# Tuning a nanobody against an Acinetobacter thioredoxin-family protein

The target was a thioredoxin-family protein from Acinetobacter, possibly a single domain of it. The binding site lay around its WCQPC motif and took in neighboring loops, helices and a strand. The binder was a 120-residue nanobody.

Target sequence: MSEITVLTLDNFSSAIRGEDHLDEQIAIIFFSASWCQPCKNMKLVFQKAVENMSGSKVNFGIVDIAQSPNLAQQYGIKSVPSIAIFKASELVKVIAGETTFSHLMDEFKQVFNEVR

Starting nanobody: QVQLQESGGGLVQPGGSLRLSCAASGSIGRIAVMGWYRQTPGNQRELVATISSGGGTDYADSLKGRFTISRENAENTVYLQMNSLKPEDTAIYYCKYYIYKTPGIILFYWGQGTQVTVSS

The predicted pose of the binder on its target:
């Protein structure tokens, strides 16, 4: 069962790099704020999408931009909600704004297939 | 585009007070949250305080009771009243606004920072 890890500056680099140093480690990080209503809506969509990716070797994380503002700035994340997708520690896509479960699953599947 | 400018920083003796303000200009949409952060050399920016459009406030635990955030809705301005200042409060203070682009997207903007120095 995939888990969503709460990320701060202390553990972010490990999450996007992976513990086994996989050449194609994928990390999908939800940038959010607790007071942000569209983020609350998107969190439910994100959680459902993560559950449907059960068994994948993807690292899933969440960042609270109020508590970790430097992470958003470091990676050029300029809005919430945002989902940032990393491949081999490199940011390859940002999905900005609230979106549907179906669209999000399509984006995740595209990233997984592009590992080939 | 939104531009933020802090003011009110400077040099003050321990035990003194300063009031920071941050004004927004440009195409200001609906503001969700305004806040203050600070940064000391060699460290990451840390939260000082936030205030929502409804007036709800949140403070870093270590600063509670000494600092007060407030807002002026008519001018899209946020203030930070800093009392009983200590040398440890020496930092660059940044304002940060969170502004709706659409109902589903909130953008964040940082100010340029203002230096606060507390020394005798």
């Amino acid at each position: 069962m995939s888990e969503i890890t709460v990320l701060t500056l202390d553990n972010f680099s490990s999450a996007i790099r992976g513990e086994d140093h996989l050449d194609e480690q994928i990390a999908i990080i939800f940038f959010s704020a607790s007071w942000c209503q569209p983020c609350k809506n998107m969190k439910l969509v994100f959680q459902k999408a993560v559950e449907n990716m059960s068994g994948s070797k993807v690292n899933f994380g969440i960042v609270d931009i109020a508590q970790s503002p430097n992470l958003a700035q470091q990676y050029g994340i300029k809005s919430v909600p945002s989902i940032a997708i990393f491949k081999a520690s490199e940011l390859v896509k940002v999905i900005a704004g609230e979106t549907t479960f179906s669209h999000l699953m399509d984006e995740f599947k595209q990233v997984f297939n592009e590992v080939r | 585009q939104v531009q933020l400018q802090e003011s009110g920083g400077g040099l003050v003796q321990p035990g003194g007070s300063l009031r920071l303000s941050c004004a927004a200009s440009g195409s200001i949409g609906r503001i969700a949250v305004m806040g203050w952060y600070r940064q000391t050399p060699g460290n990451q920016r840390e939260l000082v305080a936030t205030i929502s459009s409804g007036g709800g406030t949140d403070y870093a635990d270590s600063l509670k009771g000494r600092f007060t955030i407030s807002r002026e809705n008519a001018e899209n301005t946020v203030y930070l009243q800093m009392n009983s200042l200590k040398p440890e409060d020496t930092a660059i203070y940044y304002c940060k606004y969170y502004i709706y682009k659409t109902p589903g997207i909130i953008l964040f903007y940082w100010g340029q920072g203002t230096q606060v120095t507390v020394s005798s």

Residues are numbered sequentially along each chain, not by an antibody scheme. All structures and effects came from computer prediction, not measurement. Each design carried one nanobody mutation and was compared with the parent sequence, the leading design at that point.

## 1. L107F

L107, in the nanobody's CDR3 loop, rested against target S79. Replacing it with phenylalanine left computed binding about the same, and the parent sequence stayed. The ring touched the same serine and found no new partner, so its extra bulk apparently added little.

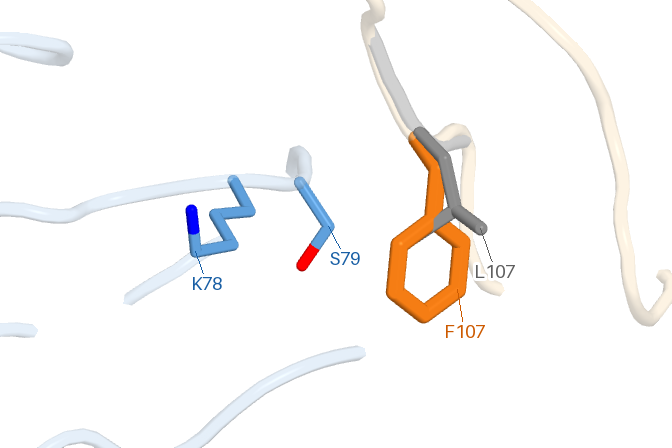
L107F beside target K78 and S79, with the old side chain gray, the new one orange and target residues blue. The close-ups each come from a single predicted structure, whose polar contacts are dashed; some don't hold up in repeat predictions, and the text doesn't count them.

## 2. P103M

CDR3 residue P103 only grazed target P38. With methionine there, computed binding held level, and the mutation was not kept. The longer side chain made the same marginal contact, suggesting a position at the fringe of the interface.

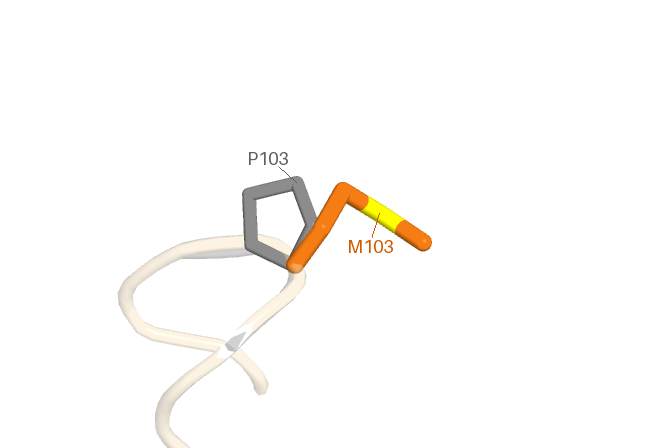
P103M, with no target residue near enough to be drawn.

## 3. I105F

I105, also in CDR3, lay against target G97. Computed binding went down sharply with phenylalanine, and the design was dropped. The complex could not be modelled reliably, so the cause was uncertain, but a broad, rigid ring may have fitted poorly so near the target's backbone.

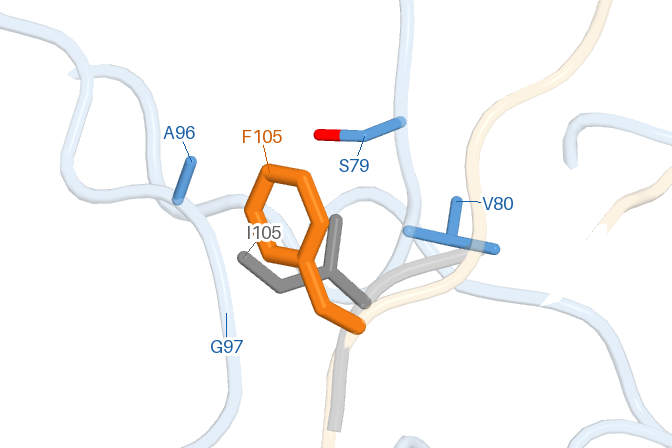
I105F with target S79, V80, A96 and G97.

## 4. P103A

Here alanine replaced the proline that brushed target P38. Computed binding was essentially unchanged, as was the parent sequence. A103 also hardly reached P38, and the tolerance of both long and short replacements suggested that the proline ring was dispensable.

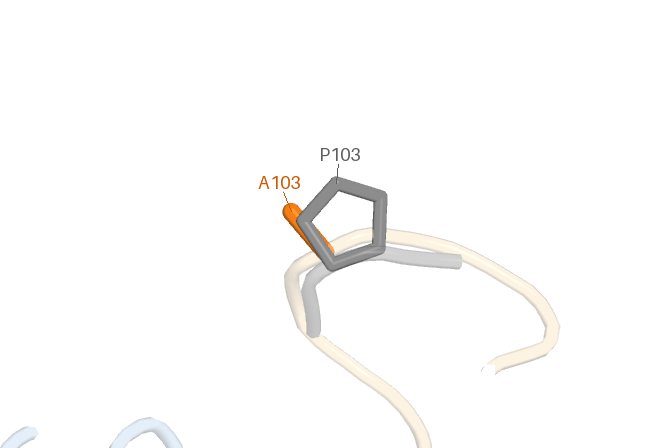
P103A, with no target residue within drawing range.

## 5. I105M

This design put methionine in place of the isoleucine touching target G97. Computed binding went up, and I105M entered the parent sequence. M105 kept G97 and added target S79 and A96, although nanobody F108 lost touch with target I77. A flexible, unbranched, nonpolar chain could probably follow this surface better than isoleucine or a stiff ring.

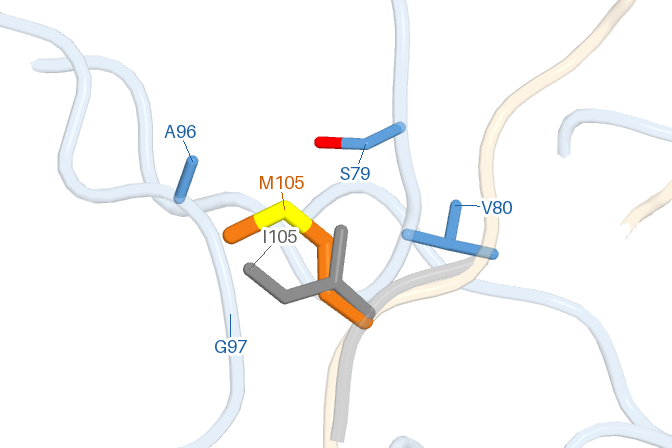
I105M among target S79, V80, A96 and G97.

## 6. F108A

In CDR3, F108 contacted target I65, K78, S79 and V80, and its backbone hydrogen-bonded to that of K78. Trimming it to alanine sent computed binding down, so phenylalanine stayed. The backbone bond survived, but the side-chain packing vanished. New contacts from nanobody A32 to target W35 and nanobody W110 to target Q73 did not compensate, which suggested that this largely hydrophobic patch needed filling.

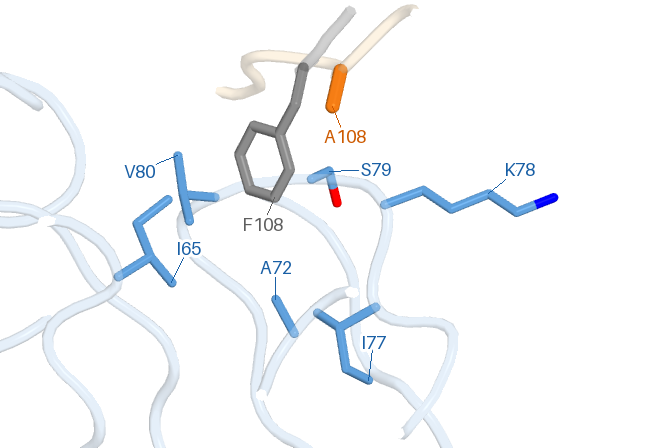
F108A with target I65, A72, I77, K78, S79 and V80.

## 7. I106R

CDR3 residue I106 nestled against target W35, C36 and P38 and shared a backbone hydrogen bond with V80. Arginine brought computed binding far down and was discarded. No dependable pose emerged, though a long, charged side chain would plausibly be hard to bury among these nonpolar residues.

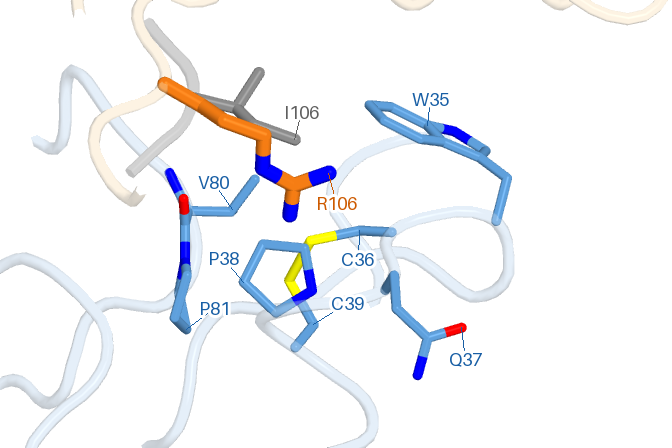
I106R overlaid on the parent's pose, with target W35, C36, Q37, P38, C39, V80 and P81.

## 8. V33S

V33, in CDR1, leaned on target W35. When it became serine, computed binding went up, and V33S joined I105M in the parent sequence. S33 still touched W35, and nanobody A32 now did too. In the nanobody framework, Y37 regained a hydrogen bond to the backbone of target A66, and R45 made a backbone hydrogen bond to target N70. A smaller, neutral residue may have let the whole binding face settle more closely.

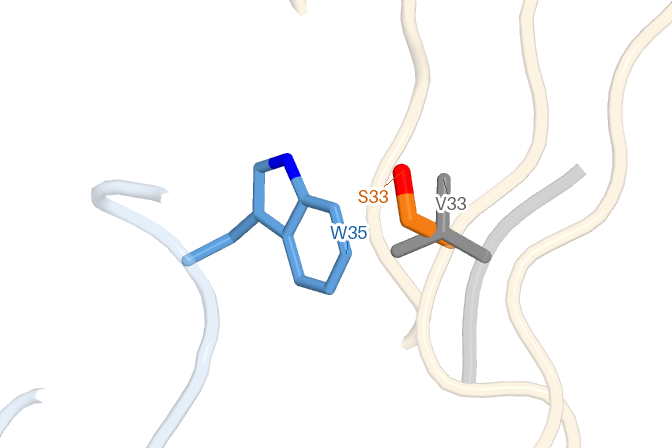
V33S next to target W35.

## 9. S33D

The serine against target W35 was next changed to aspartate. Computed binding went down steeply, and serine was retained. D33 still touched W35 and even hydrogen-bonded to it, but D58 in the nanobody's CDR2 lost its hydrogen bond to target Q67. The cost of partly burying a negative charge probably outweighed the new bond.

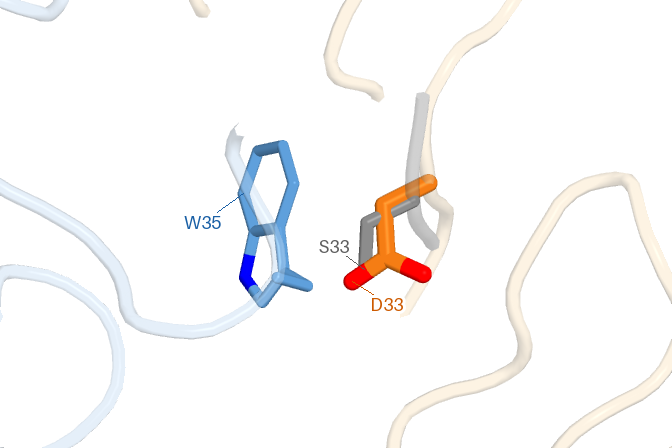
S33D next to target W35.

## 10. G104T

G104 in CDR3 formed a backbone-to-backbone hydrogen bond with target E98. Threonine made computed binding go down and was not adopted. It preserved the bond and added packing against E98, so the contacts did not explain the loss. The loop may have needed a backbone shape that glycine adopts more easily.

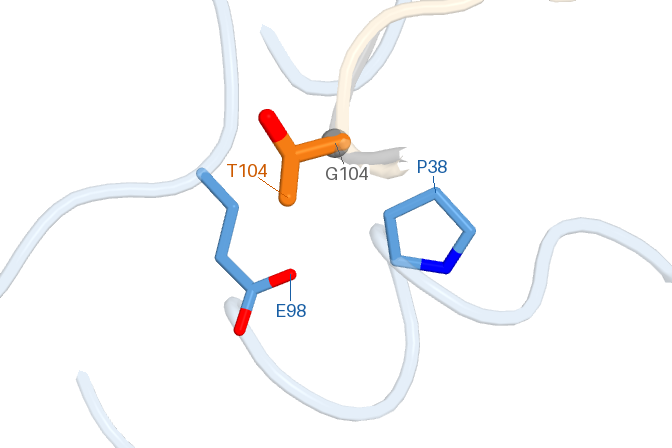
G104T with target P38 and E98.

## 11. A32M

A32 in CDR1 sat against target W35. With methionine, computed binding went down by a large margin, so the parent sequence stood. M32 held no consistent contact with the target, while nanobody D58 lost its bond to target Q67 and nanobody Y100 parted from target P38. The longer side chain seemingly lacked room and disturbed the wider fit.

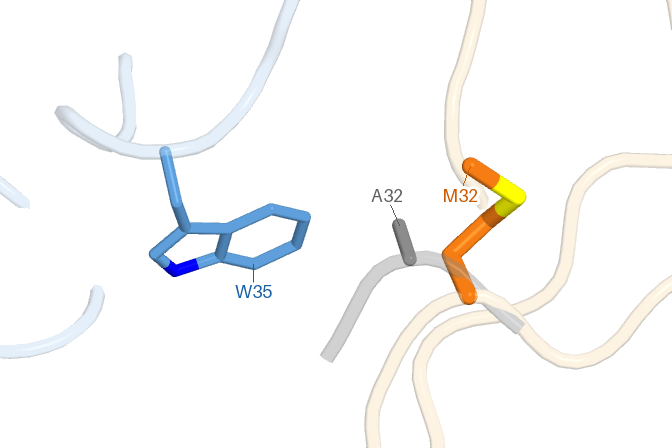
A32M near target W35.

## 12. Y98E

Nanobody Y98, in CDR3, contacted both W35 and I65 of the target. Its mutation to glutamate drove computed binding far down and was set aside. The glutamate scarcely reached either residue. Nanobody A32 also left W35, and the hydrogen bonds from nanobody Y37 and D58 disappeared. Swapping an aromatic ring for a charge likely removed a hydrophobic support for the surrounding interface.

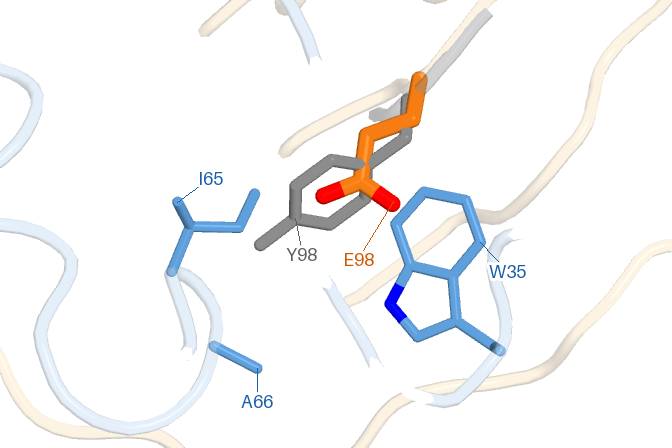
Y98E with target W35, I65 and A66.

## 13. I106L

In this parent, I106 touched target C36, P38 and V80, with its backbone bonded to V80. Computed binding went down heavily on changing it to its isomer leucine, and isoleucine remained. L106 kept the backbone bond but traded P38 for W35. Nanobody F108 recovered target I77, yet nanobody R45 and D58 lost their hydrogen bonds. Hydrophobicity alone seemed insufficient here, and the position of the side chain's branch probably mattered too.

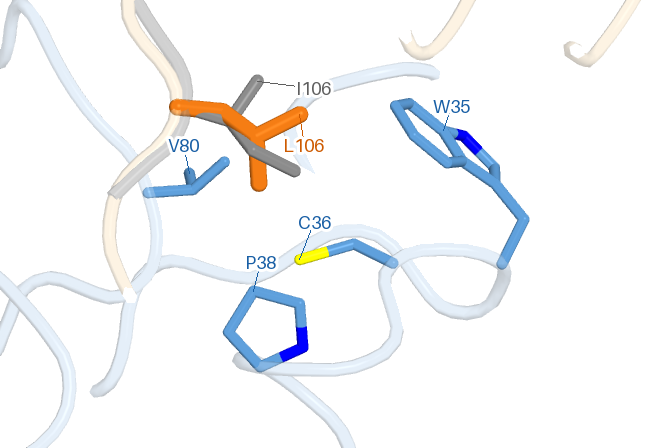
I106L with target W35, C36, P38 and V80.

## 14. M105Q

M105, which spanned target S79, A96 and G97, was changed to glutamine. Down went computed binding, and methionine kept its place. Q105 still touched S79 and G97 and gained a hydrogen bond to S79, but it lost A96. Since the side chains are similar in length, methionine's nonpolar tip was probably worth more than the polar bond.

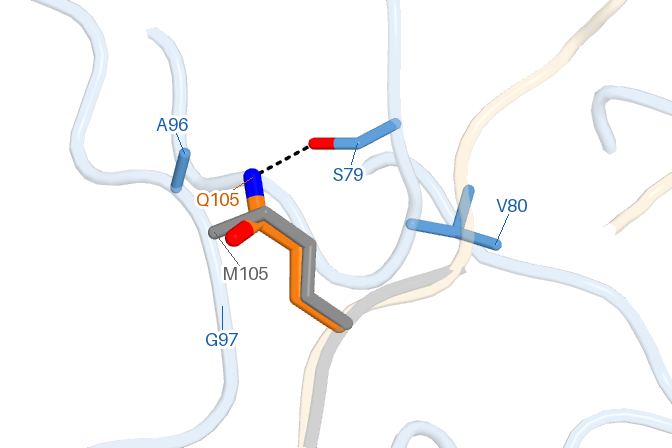
M105Q among target S79, V80, A96 and G97.

## 15. A32Y

This mutation placed tyrosine at the alanine adjoining target W35. Computed binding went down greatly, leaving the parent sequence in place. Y32 touched W35 and hydrogen-bonded to its backbone, and nanobody F108 picked up target A72 and I77. However, nanobody S33 lost W35, and the hydrogen bonds from Y37 and D58 broke. As with methionine, the added bulk appeared to shift the nanobody's seating.

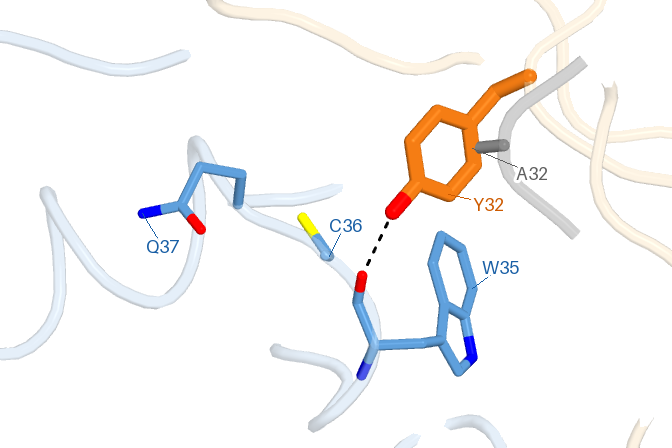
A32Y with target W35, C36 and Q37.

## 16. L107G

In the current parent, L107 only skimmed target K78 and S79. Removing its side chain moved computed binding little either way, and leucine stayed. Glycine remained in faint contact with both, although nanobody I106 lost its packing against target V80. Together with L107F, this suggested that the side chain here contributed little.

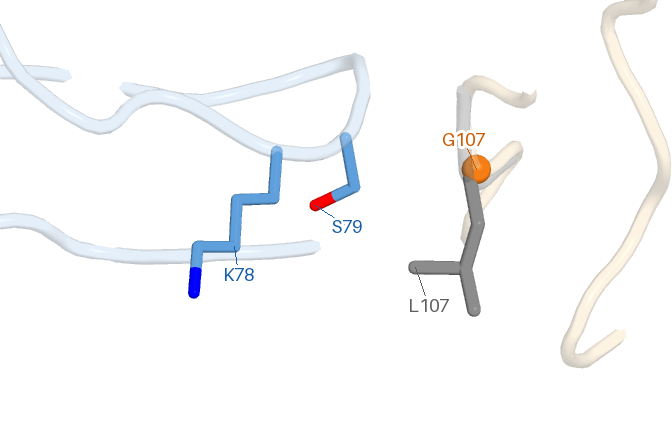
L107G beside target K78 and S79.

## 17. F108W

F108, lying against target I65, K78, S79 and V80 with a backbone bond to K78, was enlarged to tryptophan. Computed binding went up, and this became the parent sequence. W108 kept those neighbors and reached target A72 and I77, though the backbone bond was no longer seen. The larger ring probably filled the patch more completely, consistent with the loss seen for alanine.

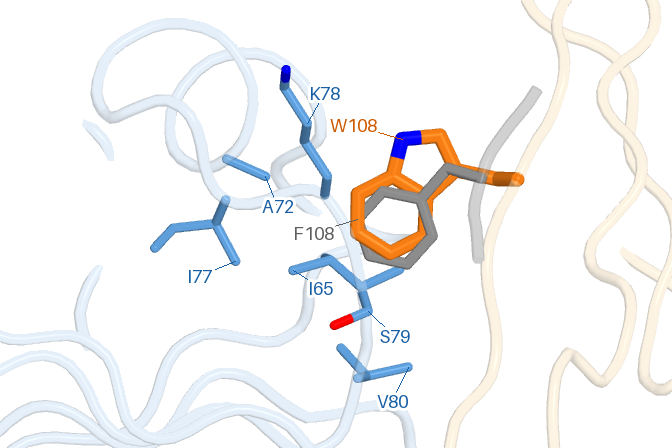
F108W with target I65, A72, I77, K78, S79 and V80.

## The resulting nanobody

The best design overall combined V33S, I105M and F108W. Its computed binding was far above that of the starting nanobody, and its interface was predicted with confidence.

Final sequence: QVQLQESGGGLVQPGGSLRLSCAASGSIGRIASMGWYRQTPGNQRELVATISSGGGTDYADSLKGRFTISRENAENTVYLQMNSLKPEDTAIYYCKYYIYKTPGMILWYWGQGTQVTVSS

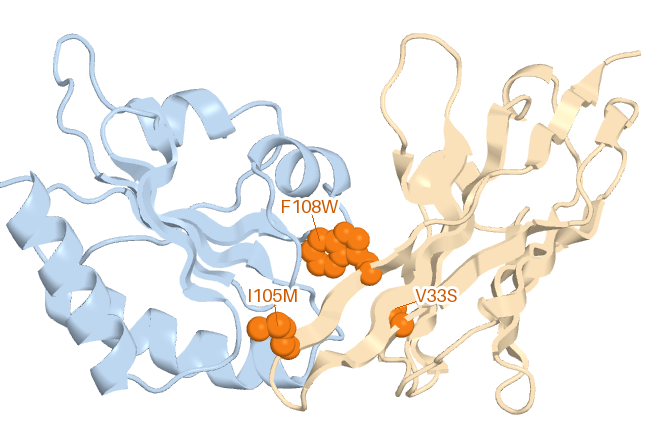
The whole final complex, with the target pale blue, the nanobody pale orange and the side chains that differ from the start as orange spheres.

## What the predictions favored

The predictions favored shape-matched, largely nonpolar packing from CDR3. That meant tyrosine at 98 against target W35 and I65, flexible methionine at 105 across S79, A96 and G97, isoleucine at 106 beside C36 and P38, and a large aromatic at 108, preferably tryptophan, between I65, I77 and V80. Glycine was preferred at 104, whose backbone bonded to target E98.

In CDR1, target W35 favored small, uncharged neighbors: alanine at 32 and serine at 33. Nanobody Y37, Q44, R45 and D58 supplied hydrogen bonds around target A66, Q67 and N70, but were never mutated. Positions 103 and 107 tolerated the replacements tried.

The predictions argued against charge at 33, 98 or 106, bulk at 32, threonine at 104, phenylalanine or glutamine at 105, alanine at 108, and even leucine at 106. A new hydrogen bond was not enough when the surrounding fit suffered.